A nanobody against reactive intermediate/imine deaminase

We start with a nanobody of 114 residues that sets all three CDR loops, and some framework, against loops and helical surface on its target, reactive intermediate/imine deaminase. Every structure and change in binding here is computed, not measured.

The target: MKKAVIRTEKGFLSPSPLSQAVRAGGLIFISGQVPVDSKTRQVVSEEFAVQTRFVLESLKGIMDAAGGSLSQIVKTTVFLTDMSRFEEMNQIYREYFPEEPPARTCIGVKELPRKSQVEMEAIALE

The starting binder: QVQLVESGGGLVQVGGSLRLSCVVSGSDFDLSFLGWYRQAPGKRREMVADITASGMKLYAGSVKGRFTISRDNAKKTSYLQMNNVKPEDTGVYYCRLYNGESYWGQGTQVTVSS

Predicted complex (target, then binder):
């Protein structure tokens, strides 16, 4: 079973030792997307809503590069530094997953890279 | 000091188009994130569009498909192209620059009439 790396400018391009996404075994594994601009290495906004949209657009961009769509995502994990933002995240999230949304875990964490307020990883079907 | 000057606001008919411009001085424009926000009477200011330093574009759901944000780094200018405008697009439109801190223009009025 071989793995194939997926890489696109439409998602977060990390300098760390990780692949942005990996295709293997009939699945696509998407690394945690953070609201950090790959060029400047700076969080894209202080606004939680803008950060959340950035992360979701990054997932969409990676799925597009994989030749698929968001409807192929079967699992997401959402990390928030402030769980009081849960409903605000949901309102934006449903714009991207309006029908048959993926299975989801959402947890509160102490800190995310570059003081990001939100991060999402995903698993999708090929 | 960072200065943002919006222009291009005015009266526009429902279904029409309008282009807003924001000229920025006093910052490293190329490394900054640009945005457009709006505020209708009696409502809080809301995000309309953002464009990152790398060119990624983000839109509020209510304007997606109708509005386009762009930037011209040579002219240090951010643009908001507003197409197929609706009455609910009426408000004061503010340009925003973010570089670790937020900077705002004074706003330009957009009024959509039938």
């Amino acid at each position: 079973m071989k793995k194939a790396v997926i890489r696109t400018e439409k998602g977060f391009l990390s300098p760390s030792p990780l692949s942005q996404a990996v295709r293997a075994g009939g699945l696509i594994f998407i690394s945690g997307q953070v609201p950090v601009d790959s060029k400047t290495r700076q969080v894209v906004s202080e606004e939680f809503a803008v950060q959340t949209r950035f992360v979701l657009e990054s997932l969409k961009g990676i799925m597009d590069a994989a030749g698929g769509s968001l409807s192929q995502i079967v699992k997401t994990t959402v990390f928030l530094t402030d769980m009081s933002r849960f409903e605000e995240m949901n309102q934006i999230y449903r714009e991207y997953f309006p029908e048959e949304p993926p299975a989801r875990t959402c947890i509160g964490v102490k800190e995310l890279p570059r003081k990001s307020q939100v991060e999402m990883e995903a698993i999708a079907l090929e | 000091q960072v200065q943002l000057v919006e222009s291009g606001g005015g009266l526009v008919q429902v279904g029409g188009s309008l282009r807003l411009s924001c000229v920025v001085s006093g910052s490293d424009f190329d490394l900054s994130f640009l945005g457009w926000y709006r505020q209708a009477p009696g409502k809080r200011r809301e995000m309309v569009a953002d464009i990152t330093a790398s060119g990624m574009k983000l839109y509020a759901g209510s304007v997606k498909g109708r509005f386009t944000i762009s930037r011209d780094n040579a002219k240090k200018t951010s643009y908001l192209q507003m197409n197929n405008v609706k009455p609910e697009d009426t408000g004061v439109y503010y340009c925003r620059l973010y570089n670790g801190e937020s900077y705002w223009g004074q706003g330009t009025q957009v009024t959509v009439s039938s």

Numbering runs sequentially along each chain, without an antibody scheme. In the binder's CDR2, Thr52 and Ser54 hydrogen-bond to target Asp37. CDR1 rests on the same target loop, CDR3 covers target Val44 to Glu46, and framework Lys64 forms a salt bridge with target Glu57. Each variant is made from the best design so far, the parent.

1. We begin with T52S and S54T. Both original residues hydrogen-bond to target Asp37, and Thr52 also lies against target Val44 and Phe54. In this variant, predicted binding is weaker than in the parent. Ser52 makes only glancing contact and Thr54 rests on target Lys39, so the lost bonds to Asp37 are a likely cause.

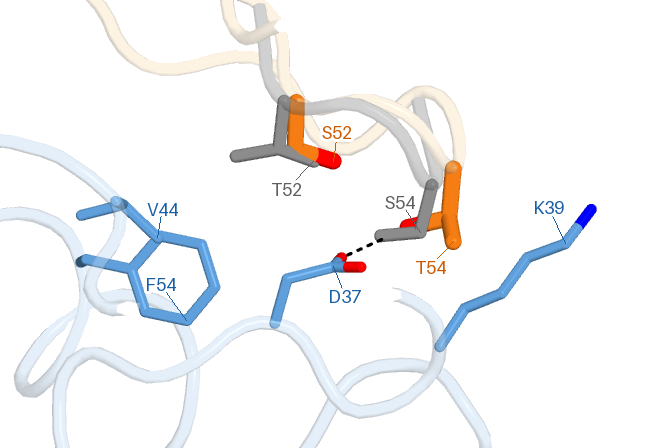
T52S and S54T, with old side chains gray, new ones orange, and target Asp37, Lys39, Val44 and Phe54 blue. Throughout, dashed lines are the polar contacts of just the one model drawn; a bond that most other predictions lack is treated as absent in the text.

2. Next come D30A, M56R and Y98F. Asp30 grazes target Lys39, Met56 meets target Phe54 and Glu57, and Tyr98 covers target Val44 to Glu46. The modelled consequence is that binding improves, and this becomes the parent. Arg56 keeps Phe54 and hydrogen-bonds to the target's Ser58 and Lys10 backbone, while Phe98 adds target Val43. Either gain could help, though this variant cannot separate the swaps.

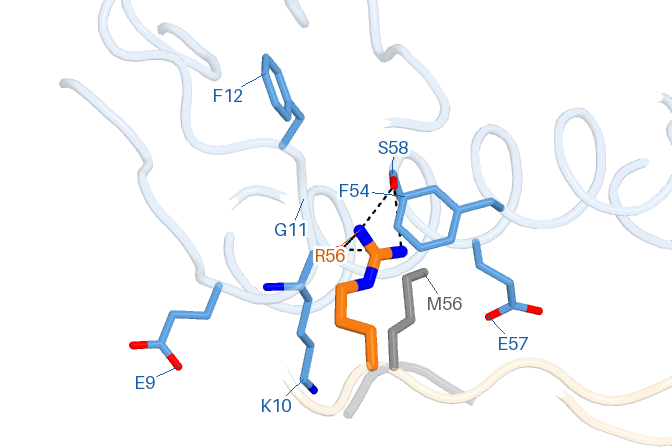
M56R beside target Lys10, Phe54, Glu57 and Ser58.

3. Now take F33H and R96Q. Phe33 sits against target Asp37, Gln42 and Val44, while Arg96 by now only brushes target Val44 and Ser45. The affinity prediction is an improvement on the parent, so both swaps carry forward. His33 keeps the ring's contacts and adds a hydrogen bond to target Thr40, and Gln96 has no steady partner. A polar ring may suit this polar loop.

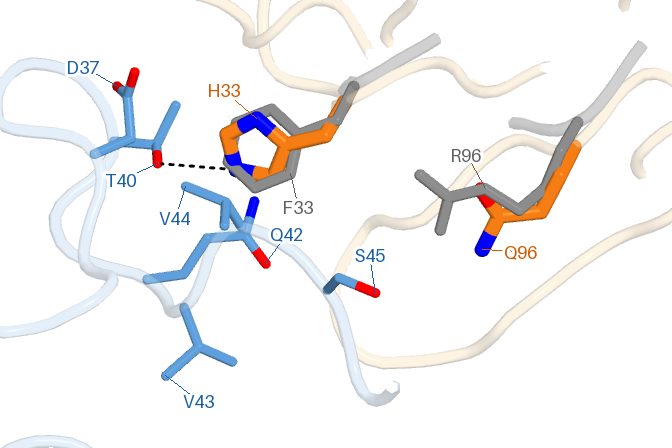
F33H and R96Q beside target Asp37, Thr40, Gln42, Val44 and Ser45.

4. A53K and S54N change CDR2, where Ala53 skims target Asp37, Lys39 and Thr40, and Ser54 holds Asp37 through both backbone and side chain. The pair is predicted to reduce affinity sharply. Asn54 still bonds to Asp37, but the backbone bond goes and CDR1 loses contacts with Thr40. Larger side chains may not fit this turn.

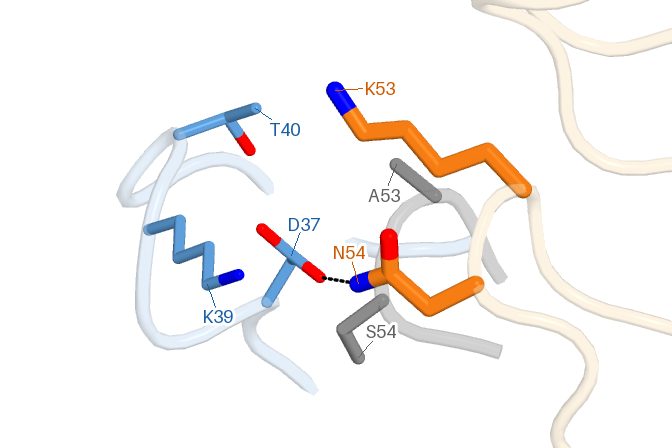
S54N and A53K beside target Asp37, Lys39 and Thr40.

5. F98Y restores a hydroxyl to the ring that lies along target Val43 to Glu46. Per the model, it probably impairs recognition severely. Tyr98 keeps the other contacts but loses Glu46, perhaps because accommodating the hydroxyl displaces the ring. This lone reversal suggests that Y98F contributed to the earlier gain.

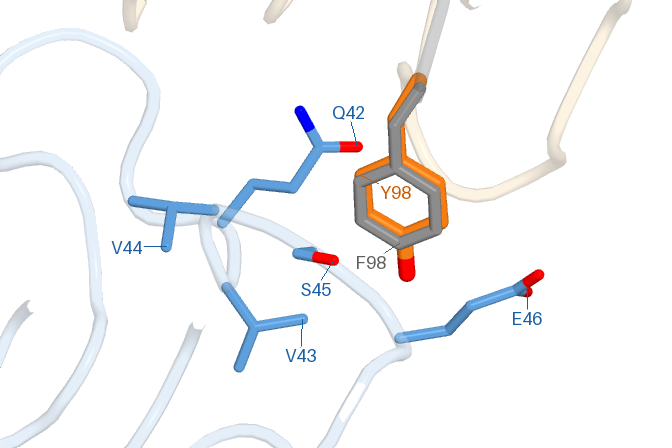
F98Y beside target Gln42 to Glu46.

6. F98V and N99L replace that same ring and its neighbour Asn99, which lightly touches target Gln42. Here, binding is expected to be far weaker than in the parent. The model finds no reliable placement for the binder, so we have no contacts to explain the result.

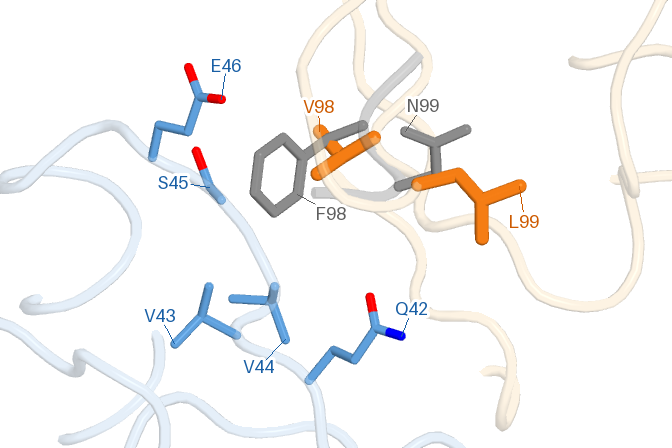
F98V and N99L beside target Gln42 to Glu46.

7. Consider L31M, A53S and Y59F. Leu31 rests on target Thr40 and bonds through its backbone to target Gln42; Ala53 skims the same loop, and Tyr59 grazes target Arg53. The computed consequence is that binding roughly holds, and the parent stays. Met31 meets target Lys39 and Thr40. Ser53 gains a hydrogen bond to target Asp37, possibly offsetting those lost by binder Thr52 and the Ser54 backbone.

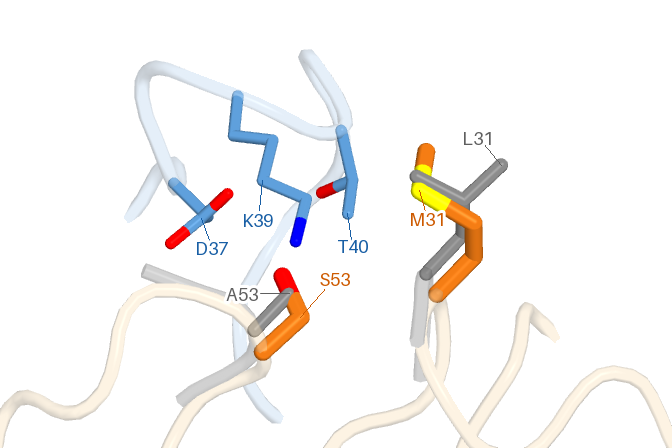
L31M and A53S beside target Asp37, Lys39 and Thr40.

8. L31V, T52R and Y59Q revisit two of those positions and add Thr52, which contacts target Asp37, Val44 and Phe54. For affinity, the prediction is a steep decline. The binder shifts: Arg52 bonds to the Val44 backbone in place of Asp37, Val31 loses steady contact, and binder His33 gives up much of its hold. Arginine may be too long for threonine's niche.

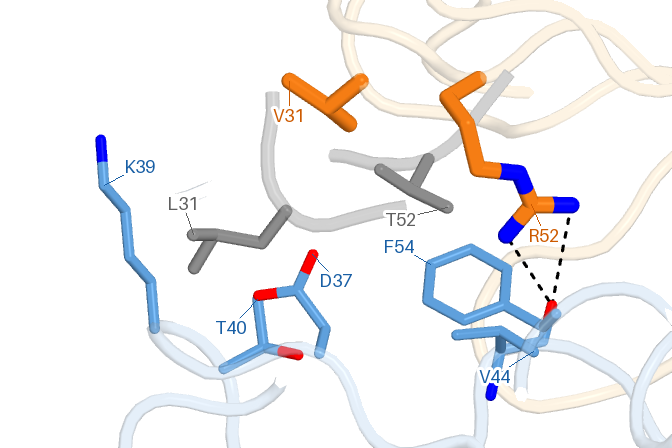
T52R and L31V beside target Asp37, Thr40, Val44 and Phe54.

9. We turn to L31Y, A53D and R56Y. Leu31 and Ala53 lie by target Thr40, while Arg56 spans target Lys10, Phe54 and Ser58. Compared with the parent, these swaps are predicted to reduce affinity greatly. No dependable pose emerges, so repulsion between binder Asp53 and target Asp37 is only a guess.

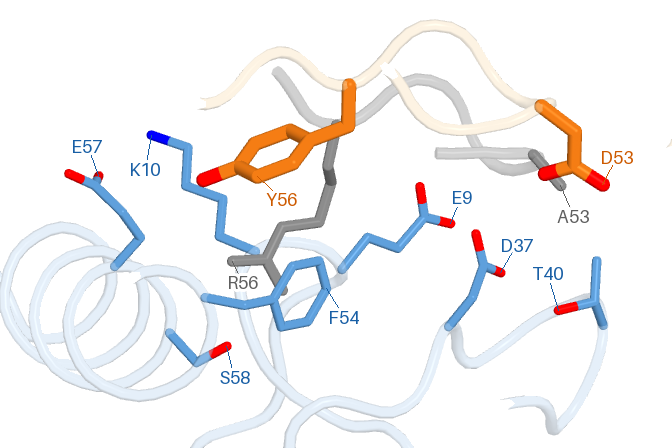
R56Y and A53D beside target Lys10, Asp37, Thr40, Phe54 and Ser58.

10. S54Y alone replaces the serine that hydrogen-bonds to target Asp37. The model says recognition probably suffers badly. Tyr54 leans on target Lys39 and Thr40, and both it and binder Thr52 are left without bonds to Asp37. New packing apparently cannot repay the loss of that polar network.

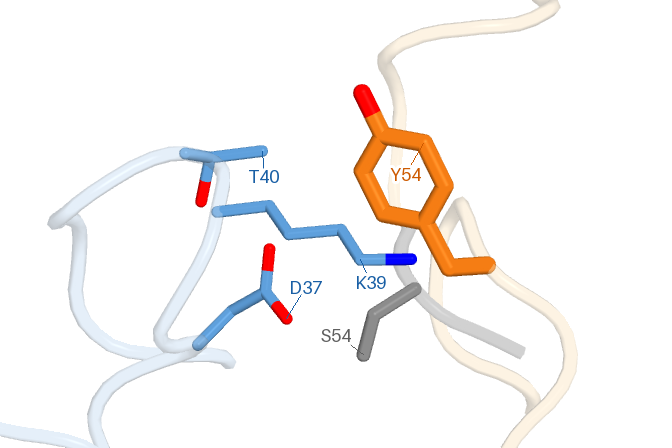
S54Y beside target Asp37, Lys39 and Thr40.

11. R56K exchanges one positive side chain for another where the binder meets target Lys10, Phe54 and Ser58. In this variant, modelled binding is about as strong as in the parent, which we keep. Lys56 loses Lys10, retains Phe54 and the Ser58 bond, and reaches target Glu57. The Lys10 contact therefore looks dispensable.

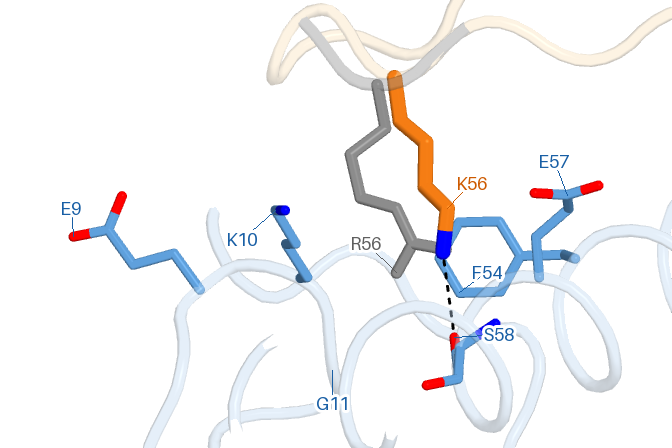
R56K beside target Lys10, Phe54, Glu57 and Ser58.

12. L31F and F98Y alter the leucine on target Thr40 and the ring along target Val43 to Glu46. The predicted consequence is that binding worsens greatly. There is no trustworthy pose to inspect, but F98Y was costly alone and may be enough to explain this.

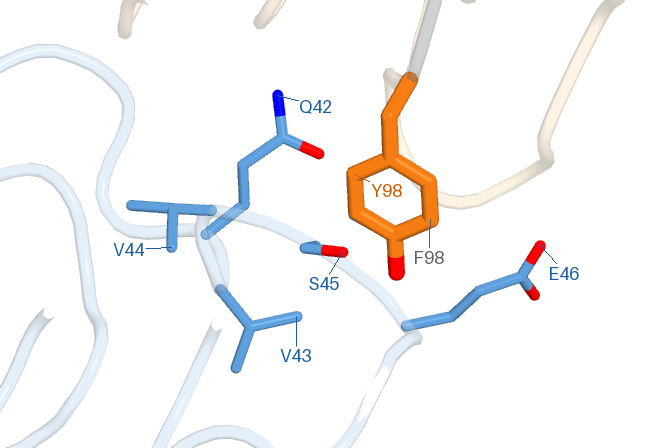
F98Y, with the variant laid onto the earlier design's pose, beside target Gln42 to Glu46.

13. F98P puts proline in place of the ring covering target Val43 to Glu46. Computed affinity falls far below the parent's. Pro98 touches only target Ser45, presumably because it cannot span the stretch, and it may also bend CDR3.

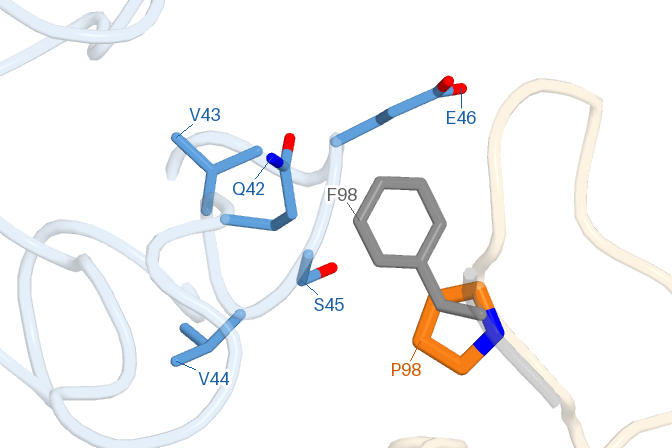
F98P beside target Gln42 to Glu46.

14. A53G, R56Y and F98L come together. Ala53 lies near target Asp37, Arg56 bonds to target Lys10 and Ser58, and Phe98 covers target Val43 to Glu46. This combination is predicted to cut affinity heavily. The binder's placement is uncertain, though losing Phe98 is a reasonable suspect.

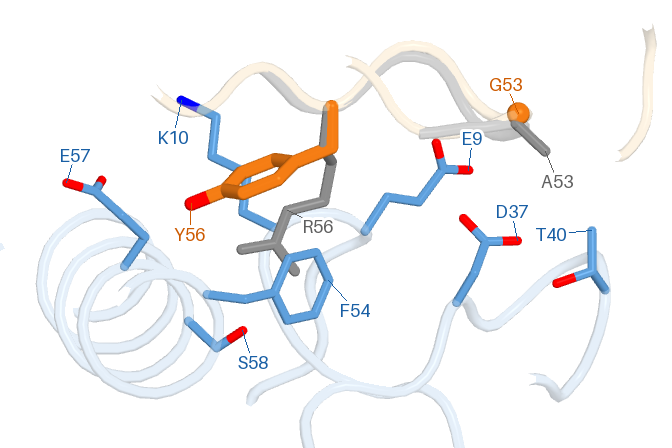
R56Y and A53G, with the variant laid onto the earlier design's pose, beside target Lys10, Asp37, Thr40 and Phe54.

15. L31Q and R56F replace the leucine on target Thr40 and the arginine on target Lys10, Phe54 and Ser58. Per the model, recognition is probably left intact, and the parent stays. Gln31 makes only faint contact. Phe56 lies against target Lys10, Phe54 and Glu57 without hydrogen bonds, suggesting that packing can serve here without a charge.

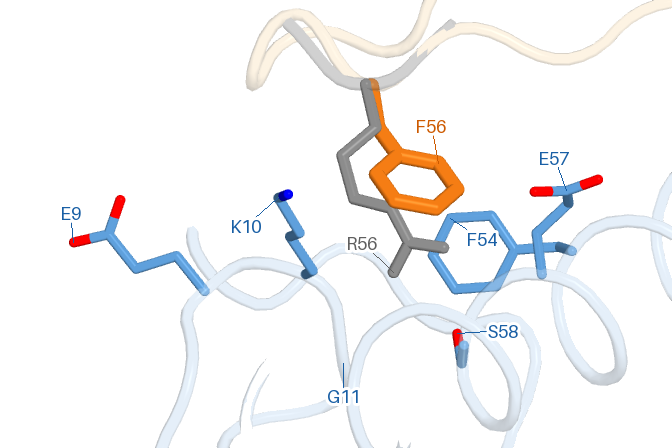
R56F beside target Lys10, Phe54, Glu57 and Ser58.

16. F98W enlarges the ring along target Val43 to Glu46. In this variant, predicted binding is weaker than in the parent. Yet Trp98 covers the same residues and adds a hydrogen bond to the Val43 backbone. The contacts do not explain the loss, though extra bulk might.

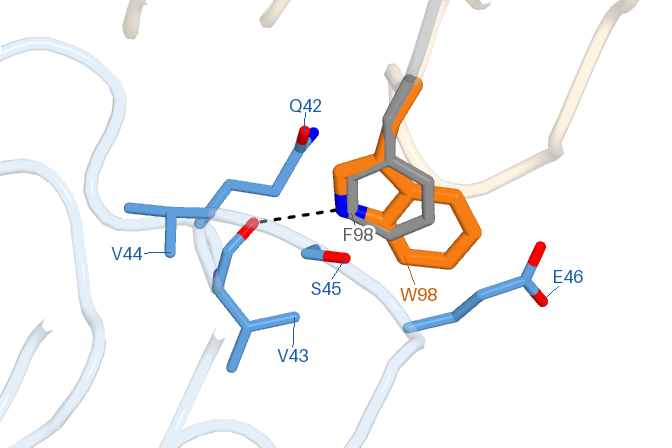
F98W beside target Gln42 to Glu46.

17. Now take H33M and A53E. His33 contacts target Asp37, Thr40, Gln42 and Val44, and Ala53 skims the same loop. The modelled consequence is much worse binding. With no credible pose, we can only suspect the missing ring, or the new acid near target Asp37.

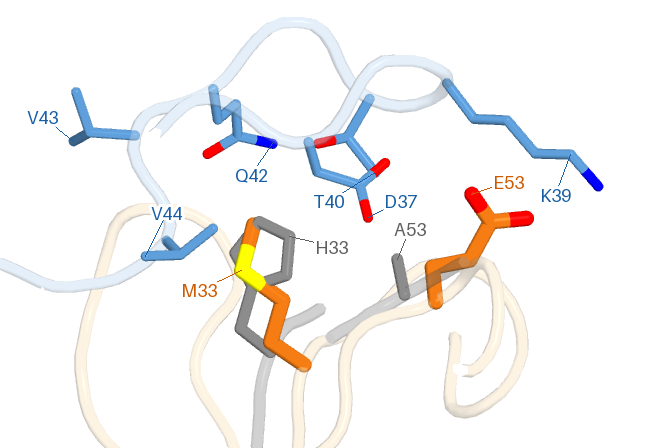
H33M and A53E beside target Asp37, Thr40, Gln42 and Val44.

18. D50I changes an aspartate that just brushes target Val44 and Val50. Predicted affinity improves, and this becomes the parent. Ile50 itself only grazes Val50, but binder Tyr37 gains a hydrogen bond to target Glu47, and binder Leu58 meets target Arg53. Removing a charge beside hydrophobic residues may let the surfaces settle together.

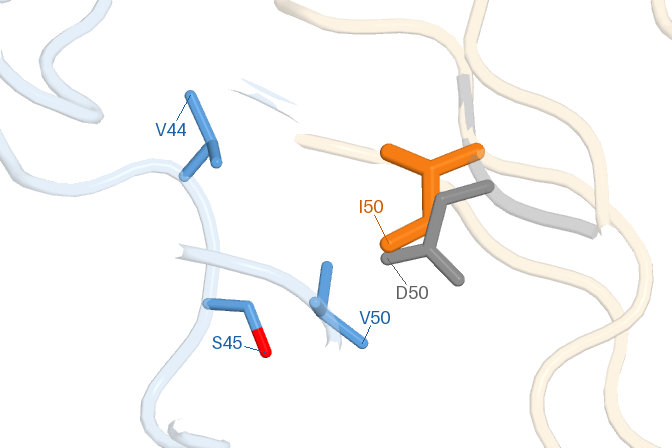
D50I beside target Val44, Ser45 and Val50.

19. F98D and S102G replace the ring on target Val43 to Glu46 and the serine bonded to Glu46. Compared with the parent, they are predicted to reduce affinity drastically. Asp98 hardly reaches target Ser45, Gly102 has no lasting contact, and the bond to target Glu47 disappears. Lost packing and an acid near the target's glutamates are plausible causes.

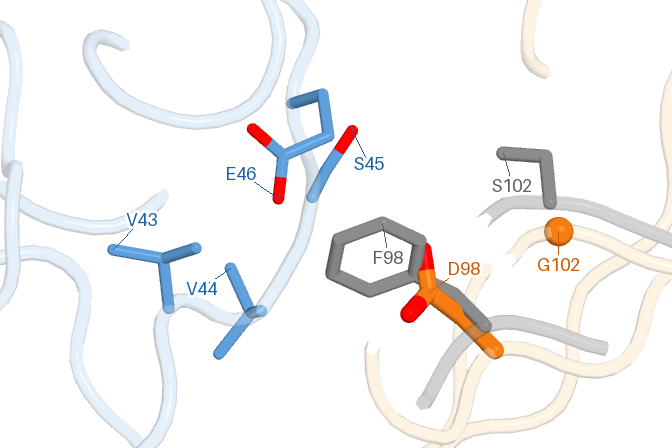
F98D and S102G beside target Val43 to Glu46.

The best design is variant 18, which carries D30A, F33H, D50I, M56R, R96Q and Y98F. It is predicted to bind far better than the start, with a confidently modelled interface.

Its sequence: QVQLVESGGGLVQVGGSLRLSCVVSGSDFALSHLGWYRQAPGKRREMVAIITASGRKLYAGSVKGRFTISRDNAKKTSYLQMNNVKPEDTGVYYCQLFNGESYWGQGTQVTVSS

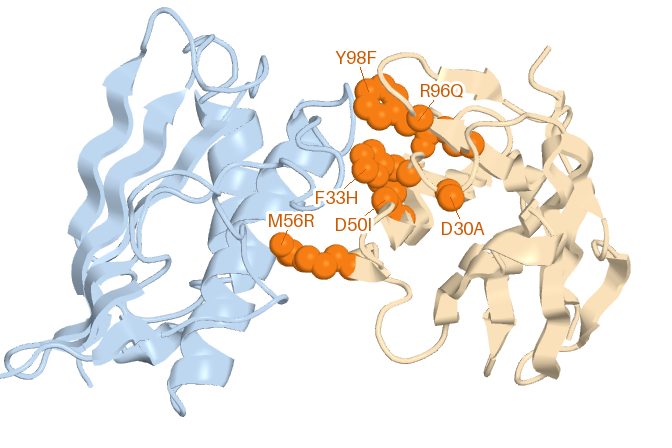
The final complex, with the target pale blue, the binder pale orange, and side chains that differ from the start as orange spheres.

So what does this target want? The predictions favor phenylalanine at binder position 98, lying along target Val43 to Glu46. Around target Asp37, they favor the binder's small hydroxyl residues, Thr52 and Ser54, with His33 alongside. Position 56 seems to need a side chain that reaches target Phe54, whether arginine, lysine or phenylalanine, and position 50 prefers isoleucine to aspartate. Binder Tyr37, Lys64 and Ser102 supply polar partners for target Glu47, Glu57 and Glu46 respectively, while binder Met47 and Leu58 cover the helix.

The predictions argue against replacing binder Phe98, even with tyrosine or tryptophan, and against enlarging position 54. Arginine at 52 and charges at 53 also look unfavorable, although these appear only alongside other swaps.